The starting design was a 126-residue nanobody that sat with all three CDR loops against the strands and adjoining loops of a phage tail protein from Hyphomicrobiales. All structures and rankings described here were predicted by a model, and none was measured in an experiment.

Target sequence: MDRLIYGANWYCDETKQWQRVDETTLPVLEREMVQYVMGGGYFGLDLPAEIRPLSCEQTVNGEYEDLRVHFGRDPGDWTTLRYFQKLINVFPASSNGDVNPTTPTPARALGRVVFLKGLLTSYTPGAVKGLKASAATRLRWQSIVLYHDIVDGRTIHKFDAQNNILIIDGQNYTAEHNRLLAI

Starting nanobody, numbered sequentially along the chain: QVQLVESGGGLVQPGGSLRLSCAASGFPFDDDYYYVMGWFRQAPGQGLEAVAAIENLYGEPYYADSVKGRFTISRDNSKNTLYLQMNSLRAEDTAVYYCAASYFFDPDFPGDMDYWGQGTLVTVSS

Folding the sequences together gives this model.
Amino acid sequence: MDRLIYGANWYCDETKQWQRVDETTLPVLEREMVQYVMGGGYFGLDLPAEIRPLSCEQTVNGEYEDLRVHFGRDPGDWTTLRYFQKLINVFPASSNGDVNPTTPTPARALGRVVFLKGLLTSYTPGAVKGLKASAATRLRWQSIVLYHDIVDGRTIHKFDAQNNILIIDGQNYTAEHNRLLAI
Amino acid sequence: QVQLVESGGGLVQPGGSLRLSCAASGFPFDDDYYYVMGWFRQAPGQGLEAVAAIENLYGEPYYADSVKGRFTISRDNSKNTLYLQMNSLRAEDTAVYYCAASYFFDPDFPGDMDYWGQGTLVTVSS
Repeated sequence: MDRLIYGANWYCDETKQWQRVDETTLPVLEREMVQYVMGGGYFGLDLPAEIRPLSCEQTVNGEYEDLRVHFGRDPGDWTTLRYFQKLINVFPASSNGDVNPTTPTPARALGRVVFLKGLLTSYTPGAVKGLKASAATRLRWQSIVLYHDIVDGRTIHKFDAQNNILIIDGQNYTAEHNRLLAI
Repeated sequence: QVQLVESGGGLVQPGGSLRLSCAASGFPFDDDYYYVMGWFRQAPGQGLEAVAAIENLYGEPYYADSVKGRFTISRDNSKNTLYLQMNSLRAEDTAVYYCAASYFFDPDFPGDMDYWGQGTLVTVSS
């Protein structure tokens, strides 16, 4: 199923930011890798370890004090970011496989939402050239304690450091640990 | 099939109160899903307006500026029912009220909700 991004928007807490944002870079998902040599041998195998700390970057087209006030907050005083994408199916087919339907089926955009909770750790003002408005301002969000990626209502990834939750494709990989600790 | 059935509309005097209910069925209410439910209204000759919306996971409920402090959205997960408590009603609140559900919500584009109820009329007049 081929999908294209039809539109995007994001919020910093409750404030819609779509007209301000030039570019958003969602977190790179990486794991630390540890080399393991299998018994008896020459053969090395890279095995994954913990998920690397997440970060998110944005550029905005000006100077906005209601964004800048998020800089300097301590852990616990998190900013919640919501990033929305509208996804459109390039070659829609009916759910029953009808490639030549007699009734029109409207194309539906699919919603993706990514929740991030973290701290604004870098605010880089844009340069000013002569009398022209400042160039893009760069924001970096780190200390990400919540990453929750949802497509069409379904959780793809949820990494929640505060509650020790790891969900992948709807499956909770920490559920047994949480049950044993009564959390 | 997803069904959303509104109830609780009617005639009420200015300053009065009404509580709307929306019974939902066929919609996935699993803990593994994100979804938004909300109330939308359309007065005669006016466009569709998002009144209030609530997510099942994060965030505060959304309210239109015209209803903040007077209306309260809530949800009973055990009954799969969405409510709108409307207090201090005014003549400008007269409209057909619709319940809607979706996996995506932008109050600037209220027509983008995936599933809609049939609507219930609320009339505020002497």

In CDR1, Tyr34 lay on the target's Val113, Phe115 and Ile150, while Tyr58 of CDR2 reached the target's Phe115, Leu146 and His148. CDR3 set Phe104 against the target's Phe84, Lys86 and Gly111. Acidic binder residues formed salt bridges with the target's Lys16, Arg82, Lys86 and Arg108.

The first candidate changed Phe109 to Tyr in CDR3, where the phenylalanine only grazed the target's Lys86. It ranked about level with the starting design, which remained the running best. Its pose was too uncertain to show what the added hydroxyl did.

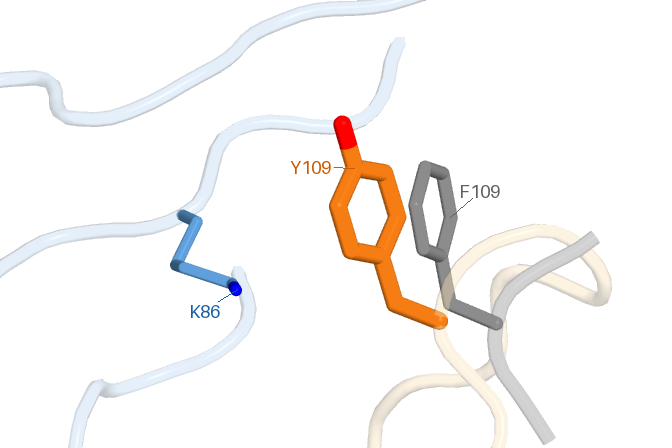
Phe109 to Tyr, with the old side chain in gray, the new one in orange and the target's Lys86 in blue. The close-ups each come from a single predicted structure, whose polar contacts are dashed; the text follows the consensus of the predictions, so the two can differ.

Next door, Pro110 to Gly replaced a residue that had no consistent contact with the target. This candidate ranked higher and became the running best. Glycine made no lasting contact either, and the binder's Asp106 lost its salt bridge to the target's Lys16, so the contacts did not explain the gain. A freer backbone may have let CDR3 settle more comfortably.

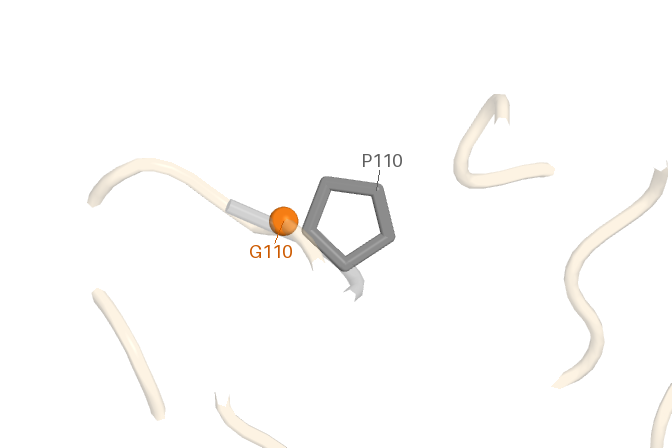
Pro110 to Gly, with no target residue near enough to be drawn.

Phe105 to Tyr altered a CDR3 ring that brushed the target's Phe84. The ranking hardly moved, and the replacement was not kept. Tyrosine met Phe84 just as lightly, although the binder's Phe109 gained contact with the target's Gly7. The hydroxyl appeared to be tolerated without being useful.

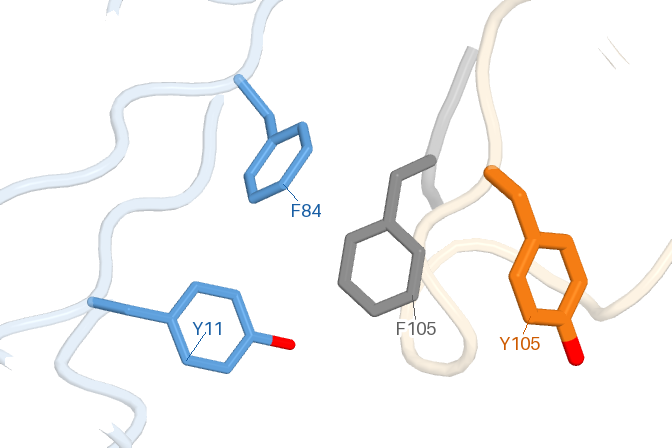
Phe105 to Tyr, shown with the target's Tyr11 and Phe84.

In CDR1, Tyr34 to Leu replaced the residue that covered the target's Val113, Phe115 and Ile150 and shared a backbone-to-backbone hydrogen bond with its Gly153. The candidate ranked lower than the running best and was dropped. It could not be placed reliably, but leucine, though hydrophobic, probably could not cover this patch as a broad ring did.

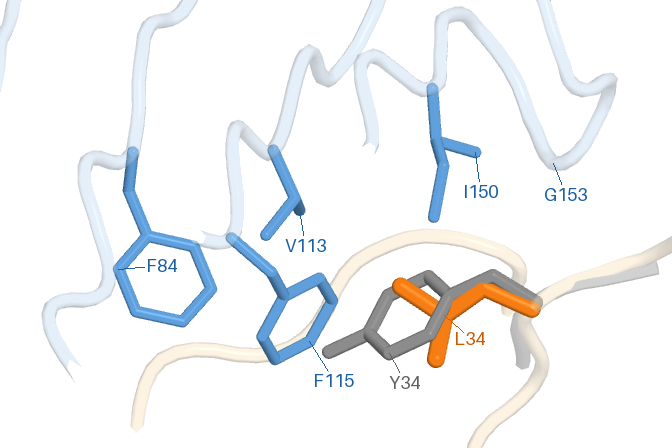
Tyr34 to Leu, shown with the target's Phe84, Val113, Phe115, Ile150 and Gly153.

Tyr103 to His changed a CDR3 residue resting against the target's Asp152 and Gly153. With the rank essentially unchanged, tyrosine stayed. Histidine lay against the same residues, while the binder's Asp106 and Phe109 picked up contacts with the target's Asn9 and Gly7, respectively. The smaller ring seemed to do much the same job.

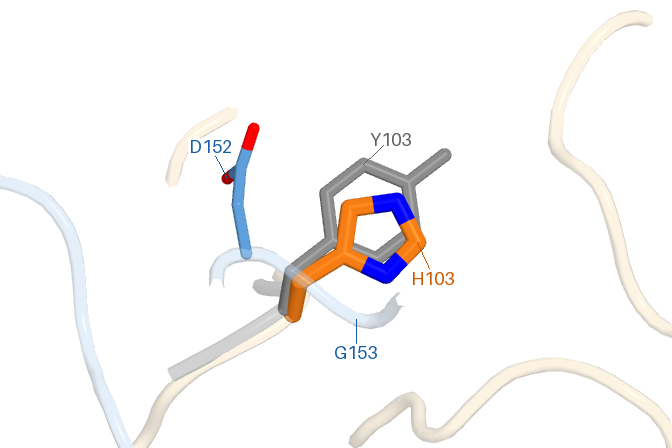
Tyr103 to His, beside the target's Asp152 and Gly153.

Phe105 to Ile returned to the CDR3 ring at the edge of the target's Phe84. This replacement ranked lower and was discarded. No dependable pose emerged. Since tyrosine had been tolerated here, a flat aromatic side chain may have supported the loop's shape in a way that branched isoleucine could not.

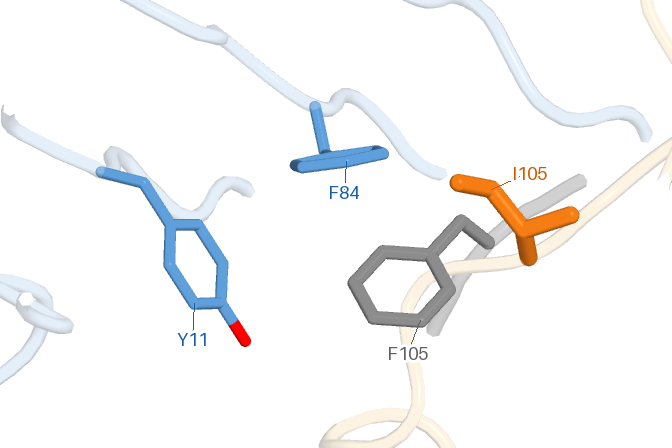
Phe105 to Ile, shown with the target's Tyr11 and Phe84.

In CDR2, Gly59 to Lys added a long, positive side chain where glycine had skimmed the target's Arg82. The candidate ranked lower, so glycine was retained. Its placement was uncertain, leaving repulsion from Arg82 and the loss of glycine's backbone freedom as possible causes.

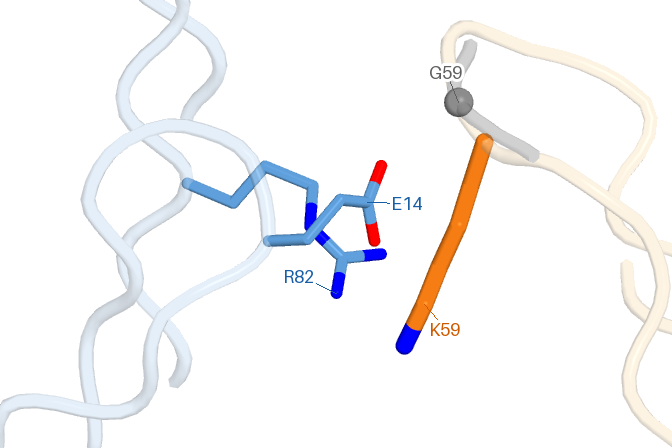
Gly59 to Lys, near the target's Glu14 and Arg82.

Tyr58 to Lys replaced the neighboring CDR2 ring, which lay against the target's Phe115, Leu146 and His148. The tyrosine also hydrogen-bonded to His148 and, through the backbone, to the target's Arg82. Lysine ranked lower and was not kept. The model gave no trustworthy pose, but a flexible, charged chain was probably a poor match for this largely nonpolar surface.

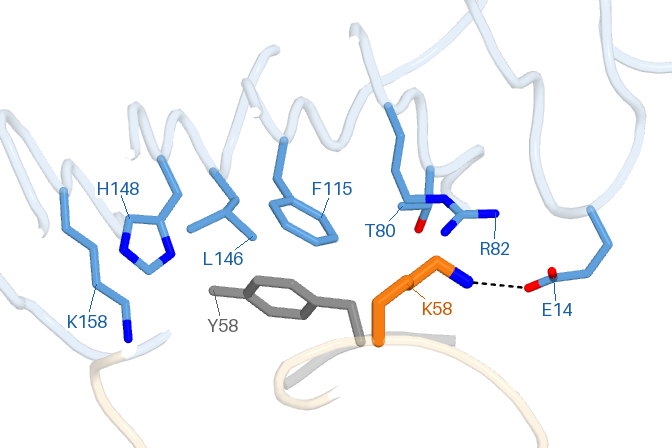
Tyr58 to Lys, shown with the target's Glu14, Thr80, Arg82, Phe115, Leu146, His148 and Lys158.

Glu60 to Asp shortened a CDR2 acid that had only marginal contact with the target's Glu14 and Arg82. It ranked about the same, and the running best stood. Aspartate sat close to the like-charged Glu14, suggesting that shortening the side chain left an electrostatic mismatch unresolved.

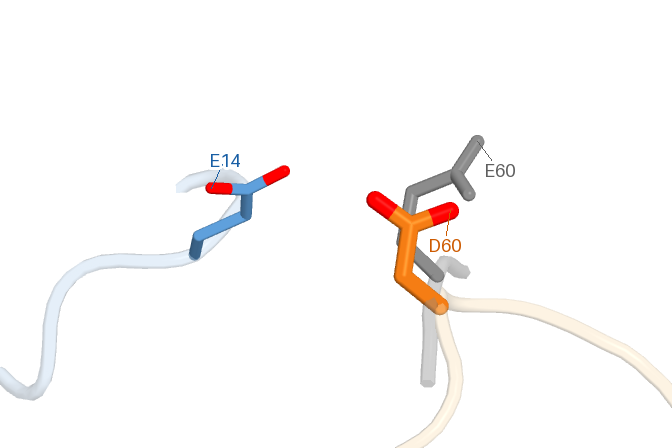
Glu60 to Asp, beside the target's Glu14.

Tyr58 to Phe removed the hydroxyl from the CDR2 residue that lay on the target's Phe115 and Leu146 and hydrogen-bonded to its His148. The candidate ranked far lower and was set aside. Its contacts could not be established. Taken with the lysine result, this suggested that the site needed both ring and hydroxyl, the latter probably for the bond to His148.

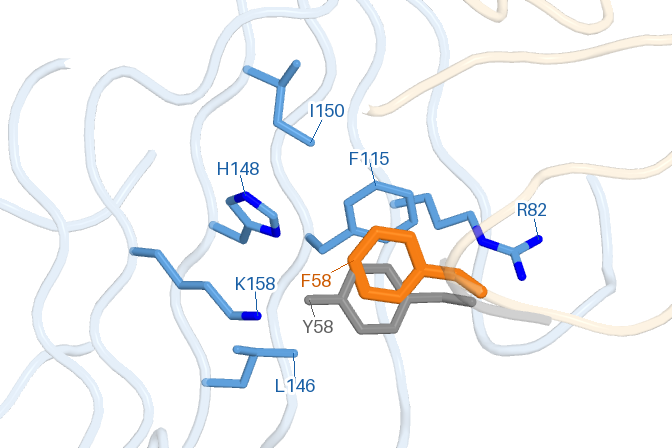
Tyr58 to Phe, laid onto the earlier design's pose, with the target's Arg82, Phe115, Leu146, His148, Ile150 and Lys158.

Tyr103 to Thr put a small polar residue in place of the CDR3 ring on the target's Asp152 and Gly153. It ranked higher and was carried forward alongside Gly110. Threonine kept those contacts and added a hydrogen bond to Asp152, which neither tyrosine nor histidine had made. In CDR1, Asp32 gained a salt bridge to the target's Lys158 and contact with its Ile167, and Tyr34 settled against the target's Gly153. A hydroxyl held close to the backbone may have suited Asp152 and allowed a snugger fit.

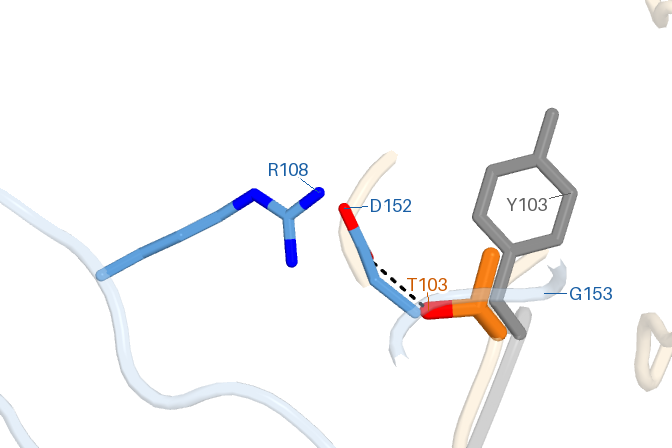
Tyr103 to Thr, shown with the target's Arg108, Asp152 and Gly153.

Asp108 to Phe exchanged a CDR3 acid that touched the target's Lys16 and formed a salt bridge with it. The rank stayed about where it was, and aspartate remained. Phenylalanine spread across the target's Asn9, Tyr11, Lys16 and Trp18, so the new packing may have roughly offset the lost charge pair.

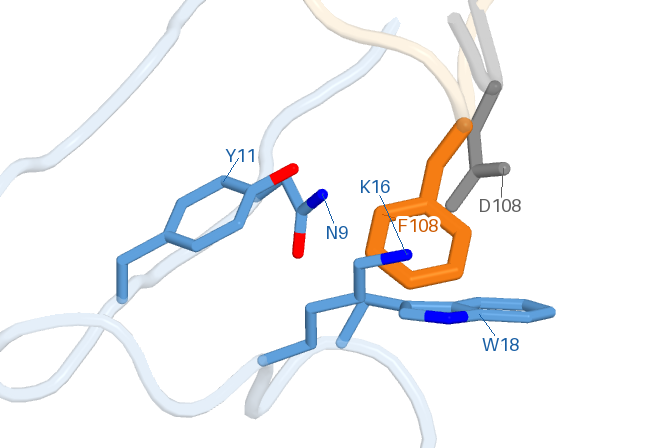
Asp108 to Phe, among the target's Asn9, Tyr11, Lys16 and Trp18.

Glu60 to Tyr replaced the CDR2 acid, which in the running best now lay against the target's Glu14. This candidate ranked far higher and became the running best. Tyrosine hydrogen-bonded to the target's Thr80 and rested on Thr80, Arg82 and Phe115. Elsewhere, the binder's Phe104 reached the target's Val113, and Asp108 hydrogen-bonded to the target's Asn9. The binder's Glu55 lost its salt bridge to Arg82, and its Tyr33 lost contact with the target's Arg154. Unlike aspartate, tyrosine both removed a negative charge near Glu14 and supplied a ring and hydroxyl, and either change could have contributed.

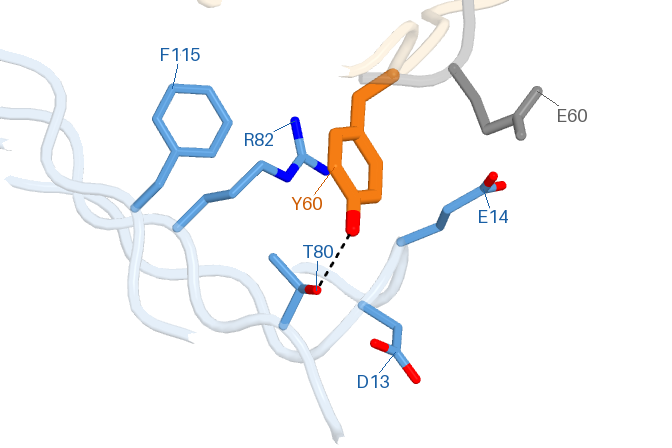
Glu60 to Tyr, shown with the target's Asp13, Glu14, Thr80, Arg82 and Phe115.

In CDR1, Asp32 to Tyr changed a residue that touched the target's His148, Lys158 and Ile167, with a salt bridge to Lys158 and a backbone hydrogen bond to Thr155. The candidate ranked on a par with the running best and was not adopted. Tyrosine preserved the backbone bond and the contacts with Lys158 and Ile167, suggesting that the salt bridge was dispensable when a ring took its place.

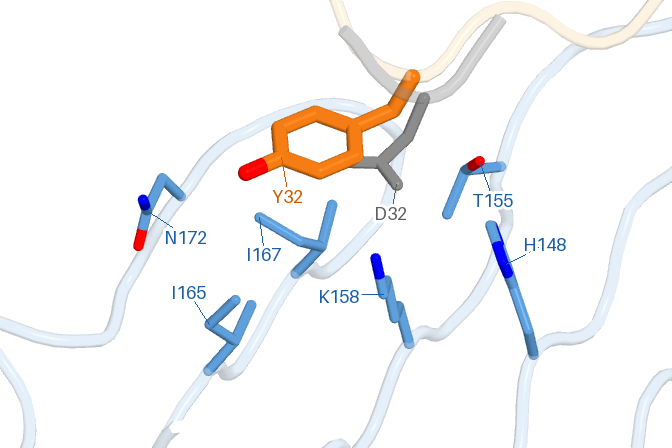
Asp32 to Tyr, shown with the target's His148, Thr155, Lys158, Ile165, Ile167 and Asn172.

Pro107 to Trp placed a bulky ring in CDR3 where proline had made glancing contact with the target's Tyr11. It ranked lower, and proline was kept. Tryptophan engaged Tyr11 no more closely, and the binder's Asp106 lost its hydrogen bond to that residue. The binder's Tyr62 gained contact with Tyr11 and a hydrogen bond to the target's Arg82, but these apparently did not make up for disturbing a loop that proline may have braced.

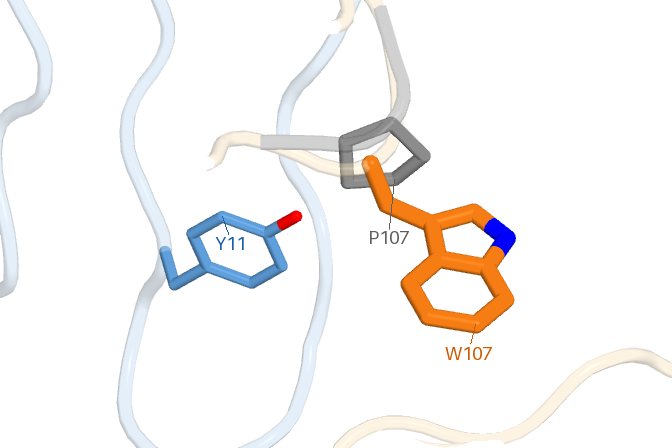
Pro107 to Trp, beside the target's Tyr11.

The best design overall combined Pro110 to Gly, Tyr103 to Thr and Glu60 to Tyr. It ranked far higher than the start, and its interface was predicted with moderate confidence.

Final sequence: QVQLVESGGGLVQPGGSLRLSCAASGFPFDDDYYYVMGWFRQAPGQGLEAVAAIENLYGYPYYADSVKGRFTISRDNSKNTLYLQMNSLRAEDTAVYYCAASTFFDPDFGGDMDYWGQGTLVTVSS

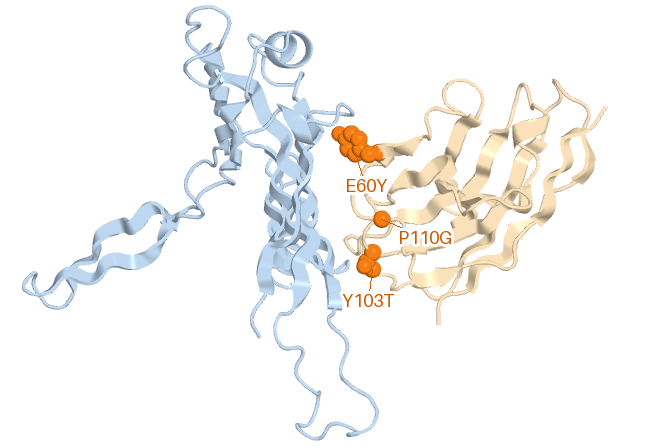
The whole final complex, with the target in pale blue, the binder in pale orange and the side chains that differ from the start as orange spheres.

The predictions favored a binder that gathered aromatic side chains around the target's Phe115: Tyr34 over the hydrophobic patch, Tyr58 bonded to the target's His148, and Tyr60 bonded to its Thr80. In CDR3 they favored a small hydrogen-bonding residue at 103 facing the target's Asp152, an aromatic ring at 105, proline at 107 and glycine at 110. The binder's Phe104 and Phe109 carried further packing around the target's Phe84, although Phe104 was never varied. Binder positions 32 and 108 accepted either an acid paired with a target lysine or an aromatic ring.

The predictions weighed against leaving an acid at binder position 60 near the target's Glu14, placing lysine at 58 or 59, trading the rings at 34 or 105 for aliphatic chains, and putting tryptophan at 107. They weighed most heavily against swapping Tyr58 for a ring without its hydroxyl.